The starting design was a 122-residue nanobody that sat against the strands and adjoining loops of a bacterial Rieske domain-containing protein. Every structure and binding effect described here was a computational prediction, not a measurement.

Target sequence: MGMDRHMDQRPGRMGRRSFLDYLFGTGLAALAGAMLYPILHYLVPPKVKEVTASSVVAAKAGDLAPNAGKIVAFGGKPAIVLRTPEGEVRAFTAVCTHLACTVQYRADFKHVWCACHDGHYDLHGQVLAGPPPRPLEEFKVTVKDDDVIISRG

Starting design: QVQLVESGGGSVQPGESLRLSCQASGRISSLQSVAWYRQAPGKQRELVARIFKSGYIIYGDSAWGRFTISRDNTRNTVYLQMTSLNVEDTAVYYCNGILLVDPITGEVEEYWGRGTQVTVSS

Computed backbone of the complex, before any changes:
């Protein structure tokens, strides 16, 4: 074969230095690939079916009684839509600003409560008491016909 | 399962005071909140006072300025101190407890005592 005319057919005559260079080079490449593959897999998120929209129908207005609240999915996270005792409809993230537990509306408290660490939020999403460091993000509410629609403002 | 037992009810005259006690079958300090509710004949049950595990307190309209809720963890008891009682305070008083059962989701369970009668009559 013309391909072997420059190579010595004796085993190990590729030169000790050249053989070690190949072993070192292939070992580094394998190590780099083994380290890089999980990093790229981790950093490149899997294609997730988009569950978010710029707005969502959260409830029927007739189904949301005064002094009541409801959890709905919005942007892949929980949102809370509530109707105040006076009848105003408002919406906020339901993700507690302390440690991301889901908040609930309590008709008996007449405000929003996070049971995990006793976080309290008023009807404007402002912190009343407990460890939450900041208010709940408020969403825009539009009522069309009987639909309560929430969106990021 | 949490059992709540009320005590301290009775009959008194207008202007007198009573102290109600609520004890839990487990440690009362482990409940997220303990509250007193009352129900007068022909009326809906209403909040009197609520104390949270953090010490945050909510008073109902009926309690304003006259009733005080407190918790004593060493006696494993939540108290309702009622002063300046009048006939309209006649009701069955119930202890309510809220227990956190899933700290990831924030799910809670509520427990009620059997109630204790308070009667205010001249």

Residues are numbered sequentially along each chain, not by an antibody scheme. In the binder's CDR2, F52 lay against target F109, W113, D118 and H120, and Y56 covered target H120 and A129. Binder S54 hydrogen-bonded to target D118, R50 formed a salt bridge with target D108, and both R50 and I58 met target F109. Q32 of CDR1 joined I98 and V108 of CDR3 around target W113, while binder L100 rested on target A115 and E110 paired with target R106.

The first mutant combined F to P at position 52 with G to M at position 106. In silico, its affinity fell far below that of the starting design, which remained the reference, the best design so far. No reliable pose emerged. Binder G106 had been peripheral, so losing the central aromatic ring was the likelier cause, though neither substitution was isolated.

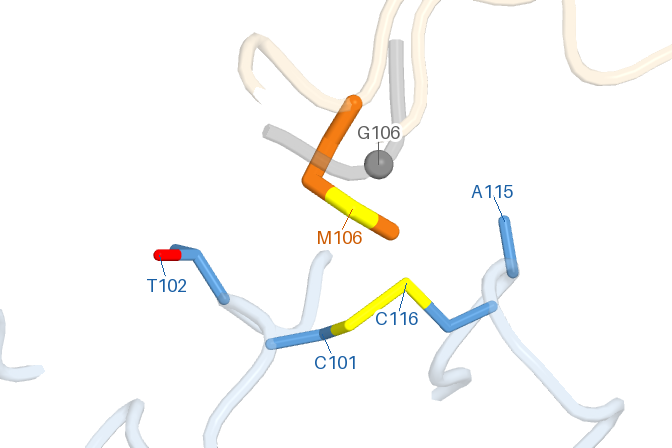
G to M at position 106 near target C101, T102, A115 and C116, with the old side chain gray, the new orange and target residues blue. Here and below, any dashes link polar atoms that lie close in one sampled model; the text counts only contacts that most of the models share.

The mutant with L to G at position 100, modelled in complex, seemed no different as a binder and was not kept. Glycine gave up leucine's contact with target A115, but neighbouring binder V101 took it over, which may have compensated.

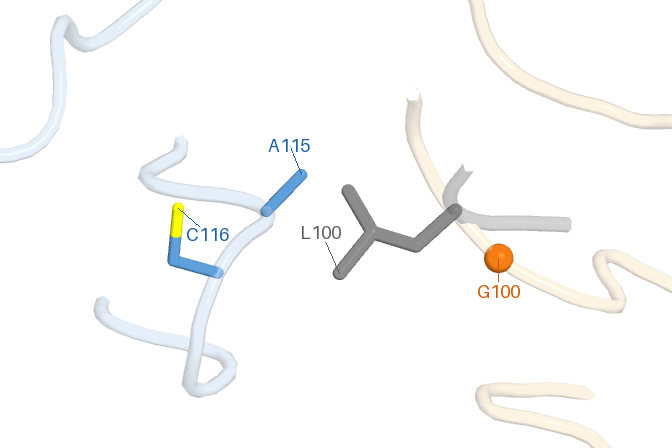
L to G at position 100, with target A115 and C116.

After T to L at position 105, predicted affinity was about the same, and the reference stood. Both side chains only grazed target T102, so the added hydrophobic surface probably had little to cover.

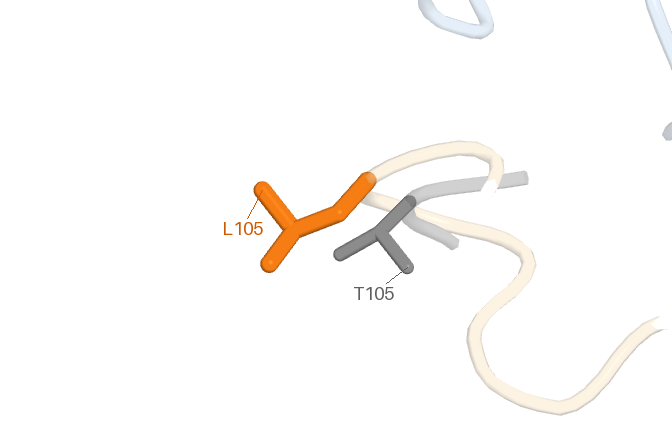
T to L at position 105, with no target residue close enough to draw.

Pairing F to Y at position 52 with Y to D at position 56 was predicted to make binding far worse. The discarded mutant had no dependable pose to explain this. Both original rings had met target H120; an added hydroxyl might have crowded that site, or aspartate might have left it uncovered.

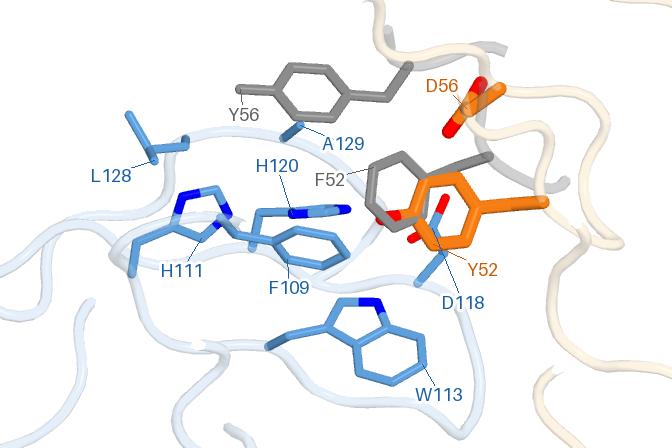
F to Y at position 52 and Y to D at position 56, with target F109, W113, H120 and A129.

Modelling suggested that V to T at position 108 enhanced recognition of the target, and this mutant became the reference. Threonine lay against target W113 as valine had, so the contacts did not explain the gain. It kept the branched shape while adding a hydroxyl, which plausibly suited a surface bordered by polar target Q104 and R106.

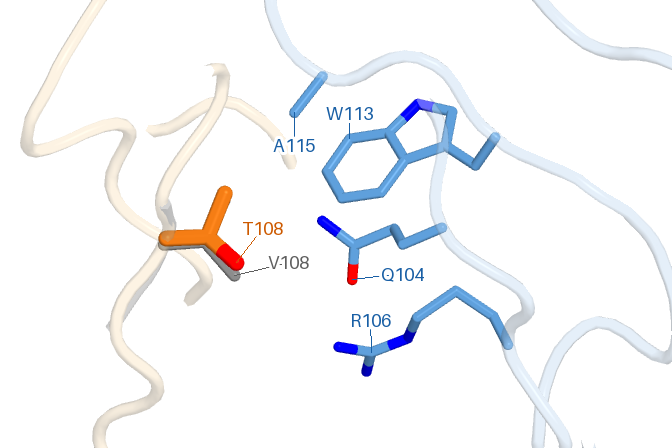
V to T at position 108, with target Q104, R106, W113 and A115.

With F to M at position 52 and S to H at position 54, computed affinity declined, and the reference stayed. Methionine retained phenylalanine's partners, but histidine lost serine's hydrogen bond to target D118 and only skimmed that residue and H117. Either the lost bond or the exchange of a flat ring for a flexible chain could have been responsible.

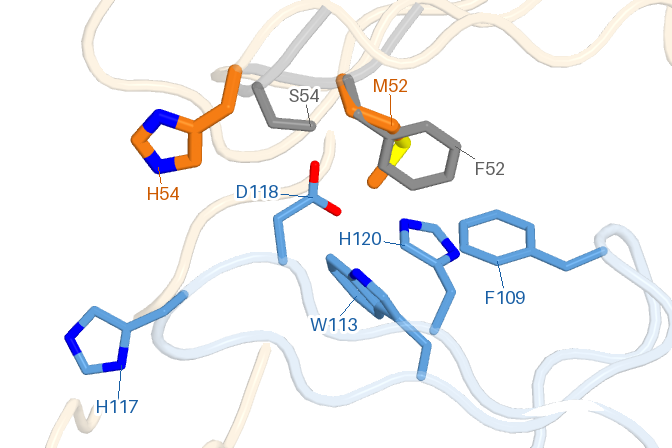
F to M at position 52 and S to H at position 54, with target F109, W113, H117 and D118.

The mutant carrying I to Y at position 98 and T to S at position 105 seemed, as modelled, about equal to the reference and was set aside. Tyrosine left target W113 for F109 and a hydrogen bond to D108, while serine stayed marginal. Binder Y37 and R50 lost their bonds to that same aspartate, suggesting that interactions had merely been traded.

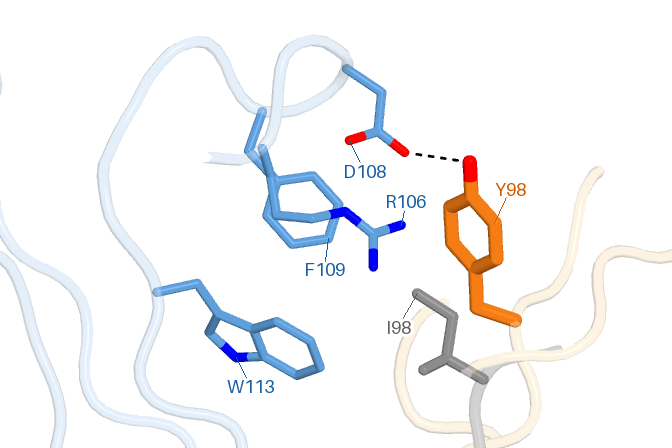
I to Y at position 98, with target R106, D108, F109 and W113.

After T to A at position 105, expected affinity was essentially unchanged, and the reference was retained. Alanine, like threonine, scarcely reached target T102. Binder I104 and G106 gained backbone hydrogen bonds to target T102 and Q104, respectively, without evident benefit.

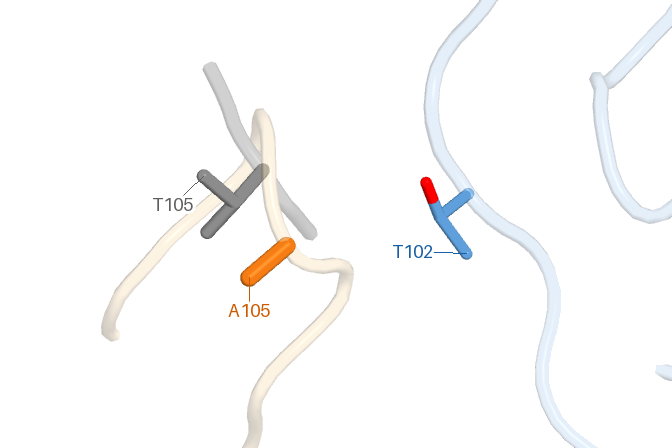
T to A at position 105, with target T102.

Together, L to H at position 100 and P to D at position 103 made the nanobody bind worse in the prediction, and both were dropped. Histidine lost leucine's hold on target A115, aspartate stayed at the fringe of target C101 and C116, and binder R50 lost its salt bridge. Glycine at position 100 had tolerated similar losses, so histidine's polar bulk, the new charge or a loop loosened without proline seemed likelier causes.

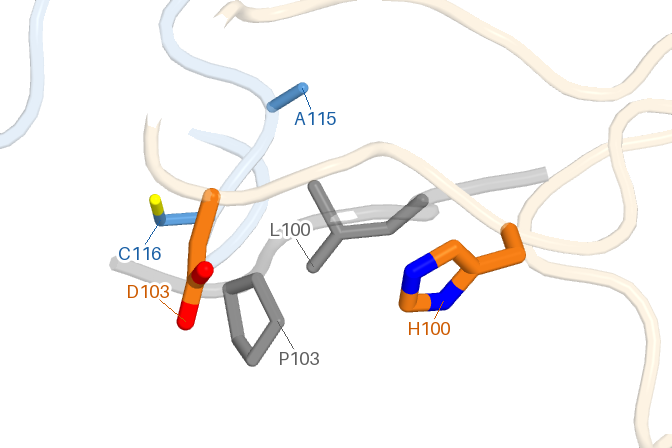
L to H at position 100 and P to D at position 103, with target A115 and C116.

The model suggested that F to W at position 52 with Y to F at position 56 hindered recognition, so neither was adopted. Both rings kept their target partners, leaving the decline unexplained by contacts. Tryptophan's size or the missing tyrosine hydroxyl may have mattered.

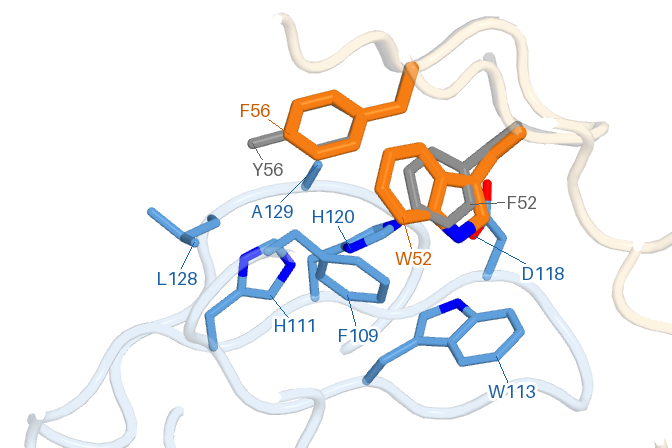
F to W at position 52 and Y to F at position 56, with target F109, W113, H120 and A129.

In silico, I to E at position 58 lowered affinity relative to the reference, which was retained. Isoleucine had rested against target F109, whereas glutamate only brushed F109 and H111. A carboxylate, costly to strip of water, was probably a poor match for this aromatic patch.

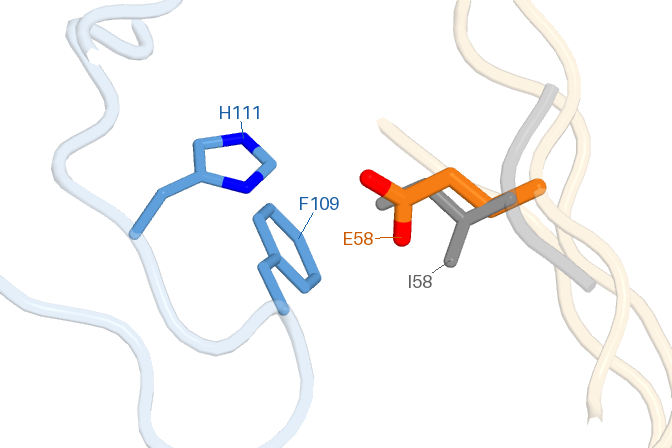
I to E at position 58, with target F109 and H111.

The mutant with F to V at position 52 and I to V at position 98 appeared a weaker binder when modelled and was discarded. Binder V52 kept target F109 and H120 but lost W113 and D118, and V98 also lost target W113. The pose shifted, perhaps because the shorter side chains no longer filled the space beside that tryptophan.

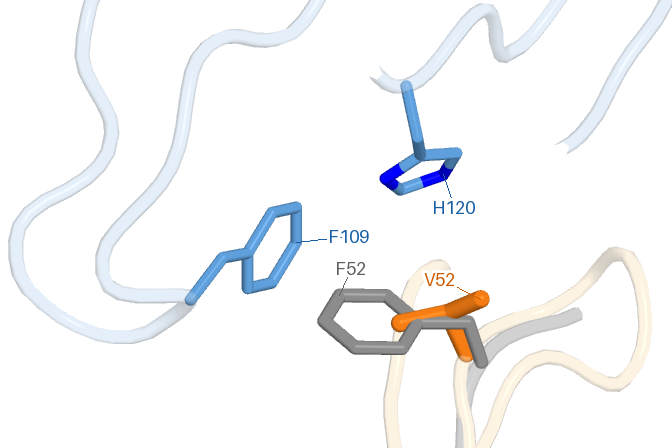
F to V at position 52, with target F109 and H120 and the old binder laid onto the new pose.

After I to Q at position 58 and T to A at position 105, predicted affinity was higher, and both entered the reference. Glutamine replaced nonpolar contact with a hydrogen bond to the backbone of target F109, while alanine remained peripheral. The pose shifted: binder R50 exchanged its salt bridge for a hydrogen bond to the backbone of target D108, and binder Q32 bonded to target D118. Alanine alone had been neutral, which pointed to glutamine. Unlike glutamate, its uncharged amide could donate a hydrogen bond.

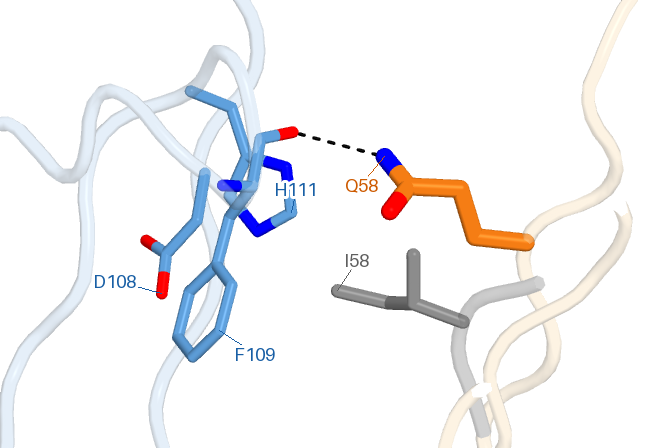
I to Q at position 58, with target D108, F109 and H111.

Combining Q to M at position 32 with L to V at position 100 was predicted to make the nanobody bind better, and this became the reference. Methionine gave up the hydrogen bond to target D118 but lay against both it and W113. Valine settled onto target W113, which leucine had only skirted, and binder P103 came to rest on target C116. Closer nonpolar packing plausibly outweighed the lost bond, though neither substitution could be credited alone.

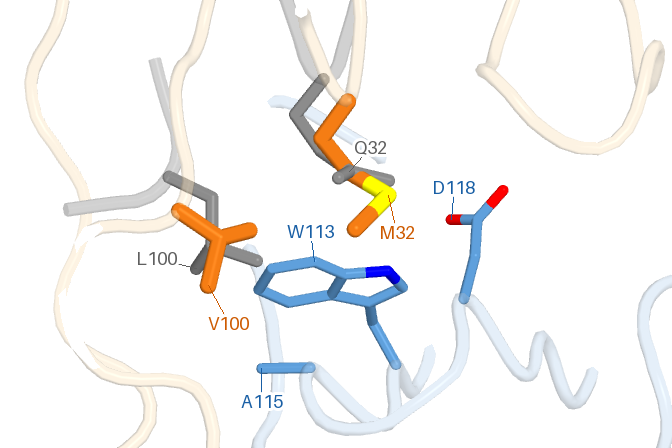
Q to M at position 32 and L to V at position 100, with target W113, A115 and D118.

Modelling indicated that Y to R at position 56 hindered recognition, so tyrosine stayed. Its ring had spanned target H120, L128 and A129; arginine kept only L128 and hydrogen-bonded to target H111. Binder S54 also lost its bonds to target D118, and the new bond apparently did not repay these losses.

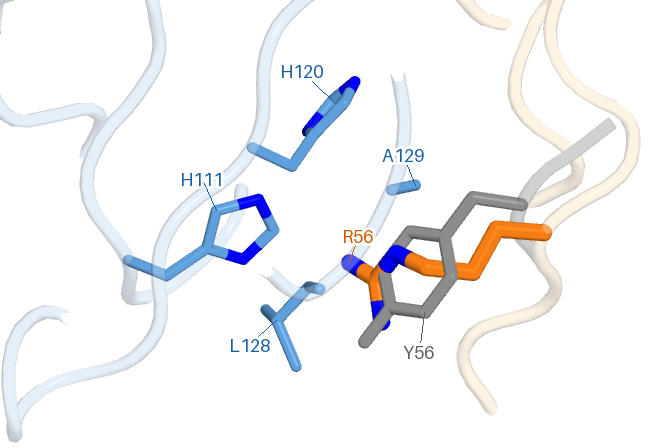
Y to R at position 56, with target H111, H120, L128 and A129.

With Y to K at position 56 and E to D at position 110, computed affinity fell below the reference, and neither was kept. Lysine reached tyrosine's partners, and aspartate remained close to the like charge of target D108. The contacts gave no clear explanation, although a flexible chain may have covered the surface less well than a ring.

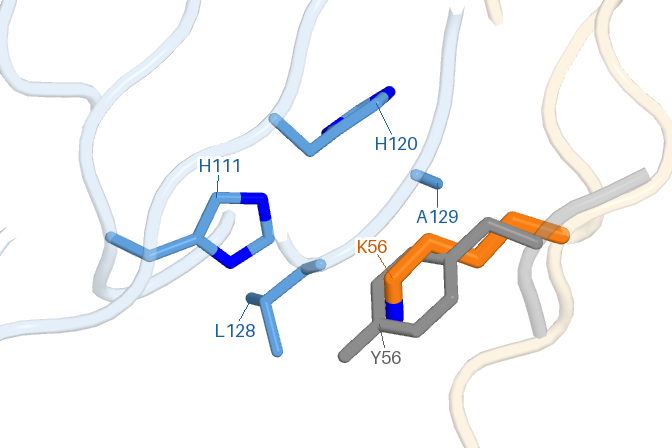
Y to K at position 56, with target H111, H120, L128 and A129.

The mutant with M to Q at position 32 and Y to K at position 56, modelled in complex, seemed weaker and left the reference unchanged. Glutamine regained its hydrogen bond to target D118 as binder S54 lost one, and lysine kept only a glancing contact with target A129. This fitted a preference for tyrosine, though the reversion may have contributed.

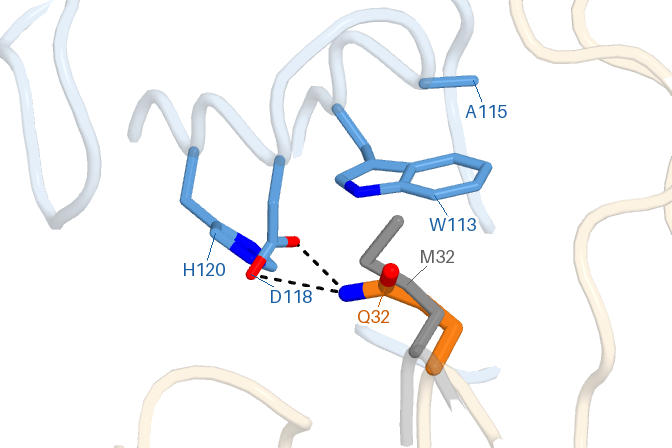
M to Q at position 32, with target W113, A115, D118 and H120.

The best design overall carried M32, Q58, V100, A105 and T108. It was predicted to bind far better than the start, with a confidently modelled interface.

Final design: QVQLVESGGGSVQPGESLRLSCQASGRISSLMSVAWYRQAPGKQRELVARIFKSGYIQYGDSAWGRFTISRDNTRNTVYLQMTSLNVEDTAVYYCNGILVVDPIAGETEEYWGRGTQVTVSS

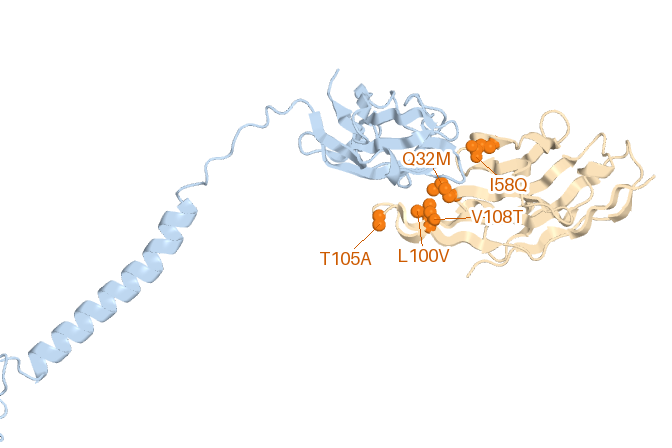
The final complex, with the target pale blue, the binder pale orange and side chains that differ from the start as orange spheres.

The predictions favored a binder that covered target F109, W113 and H120 and placed hydrogen bonds around them. In CDR2, that meant phenylalanine at position 52 against target F109 and H120, and tyrosine at 56 across target H120, L128 and A129. A small hydroxyl at 54 engaged target D118, while arginine at 50 and a neutral amide at 58 bonded to the target backbone at D108 and F109. Around target W113, the favored set was nonpolar methionine at 32 and valine at 100, with threonine at 108, which in the final model also hydrogen-bonded to target R106. Binder position 105 appeared tolerant.

The predictions argued against charged side chains at binder positions 56 and 58, and against histidine at 100 paired with aspartate at 103. Every mutant that replaced F52 or Y56 fared worse, even with another aromatic ring, although F52 was never changed alone.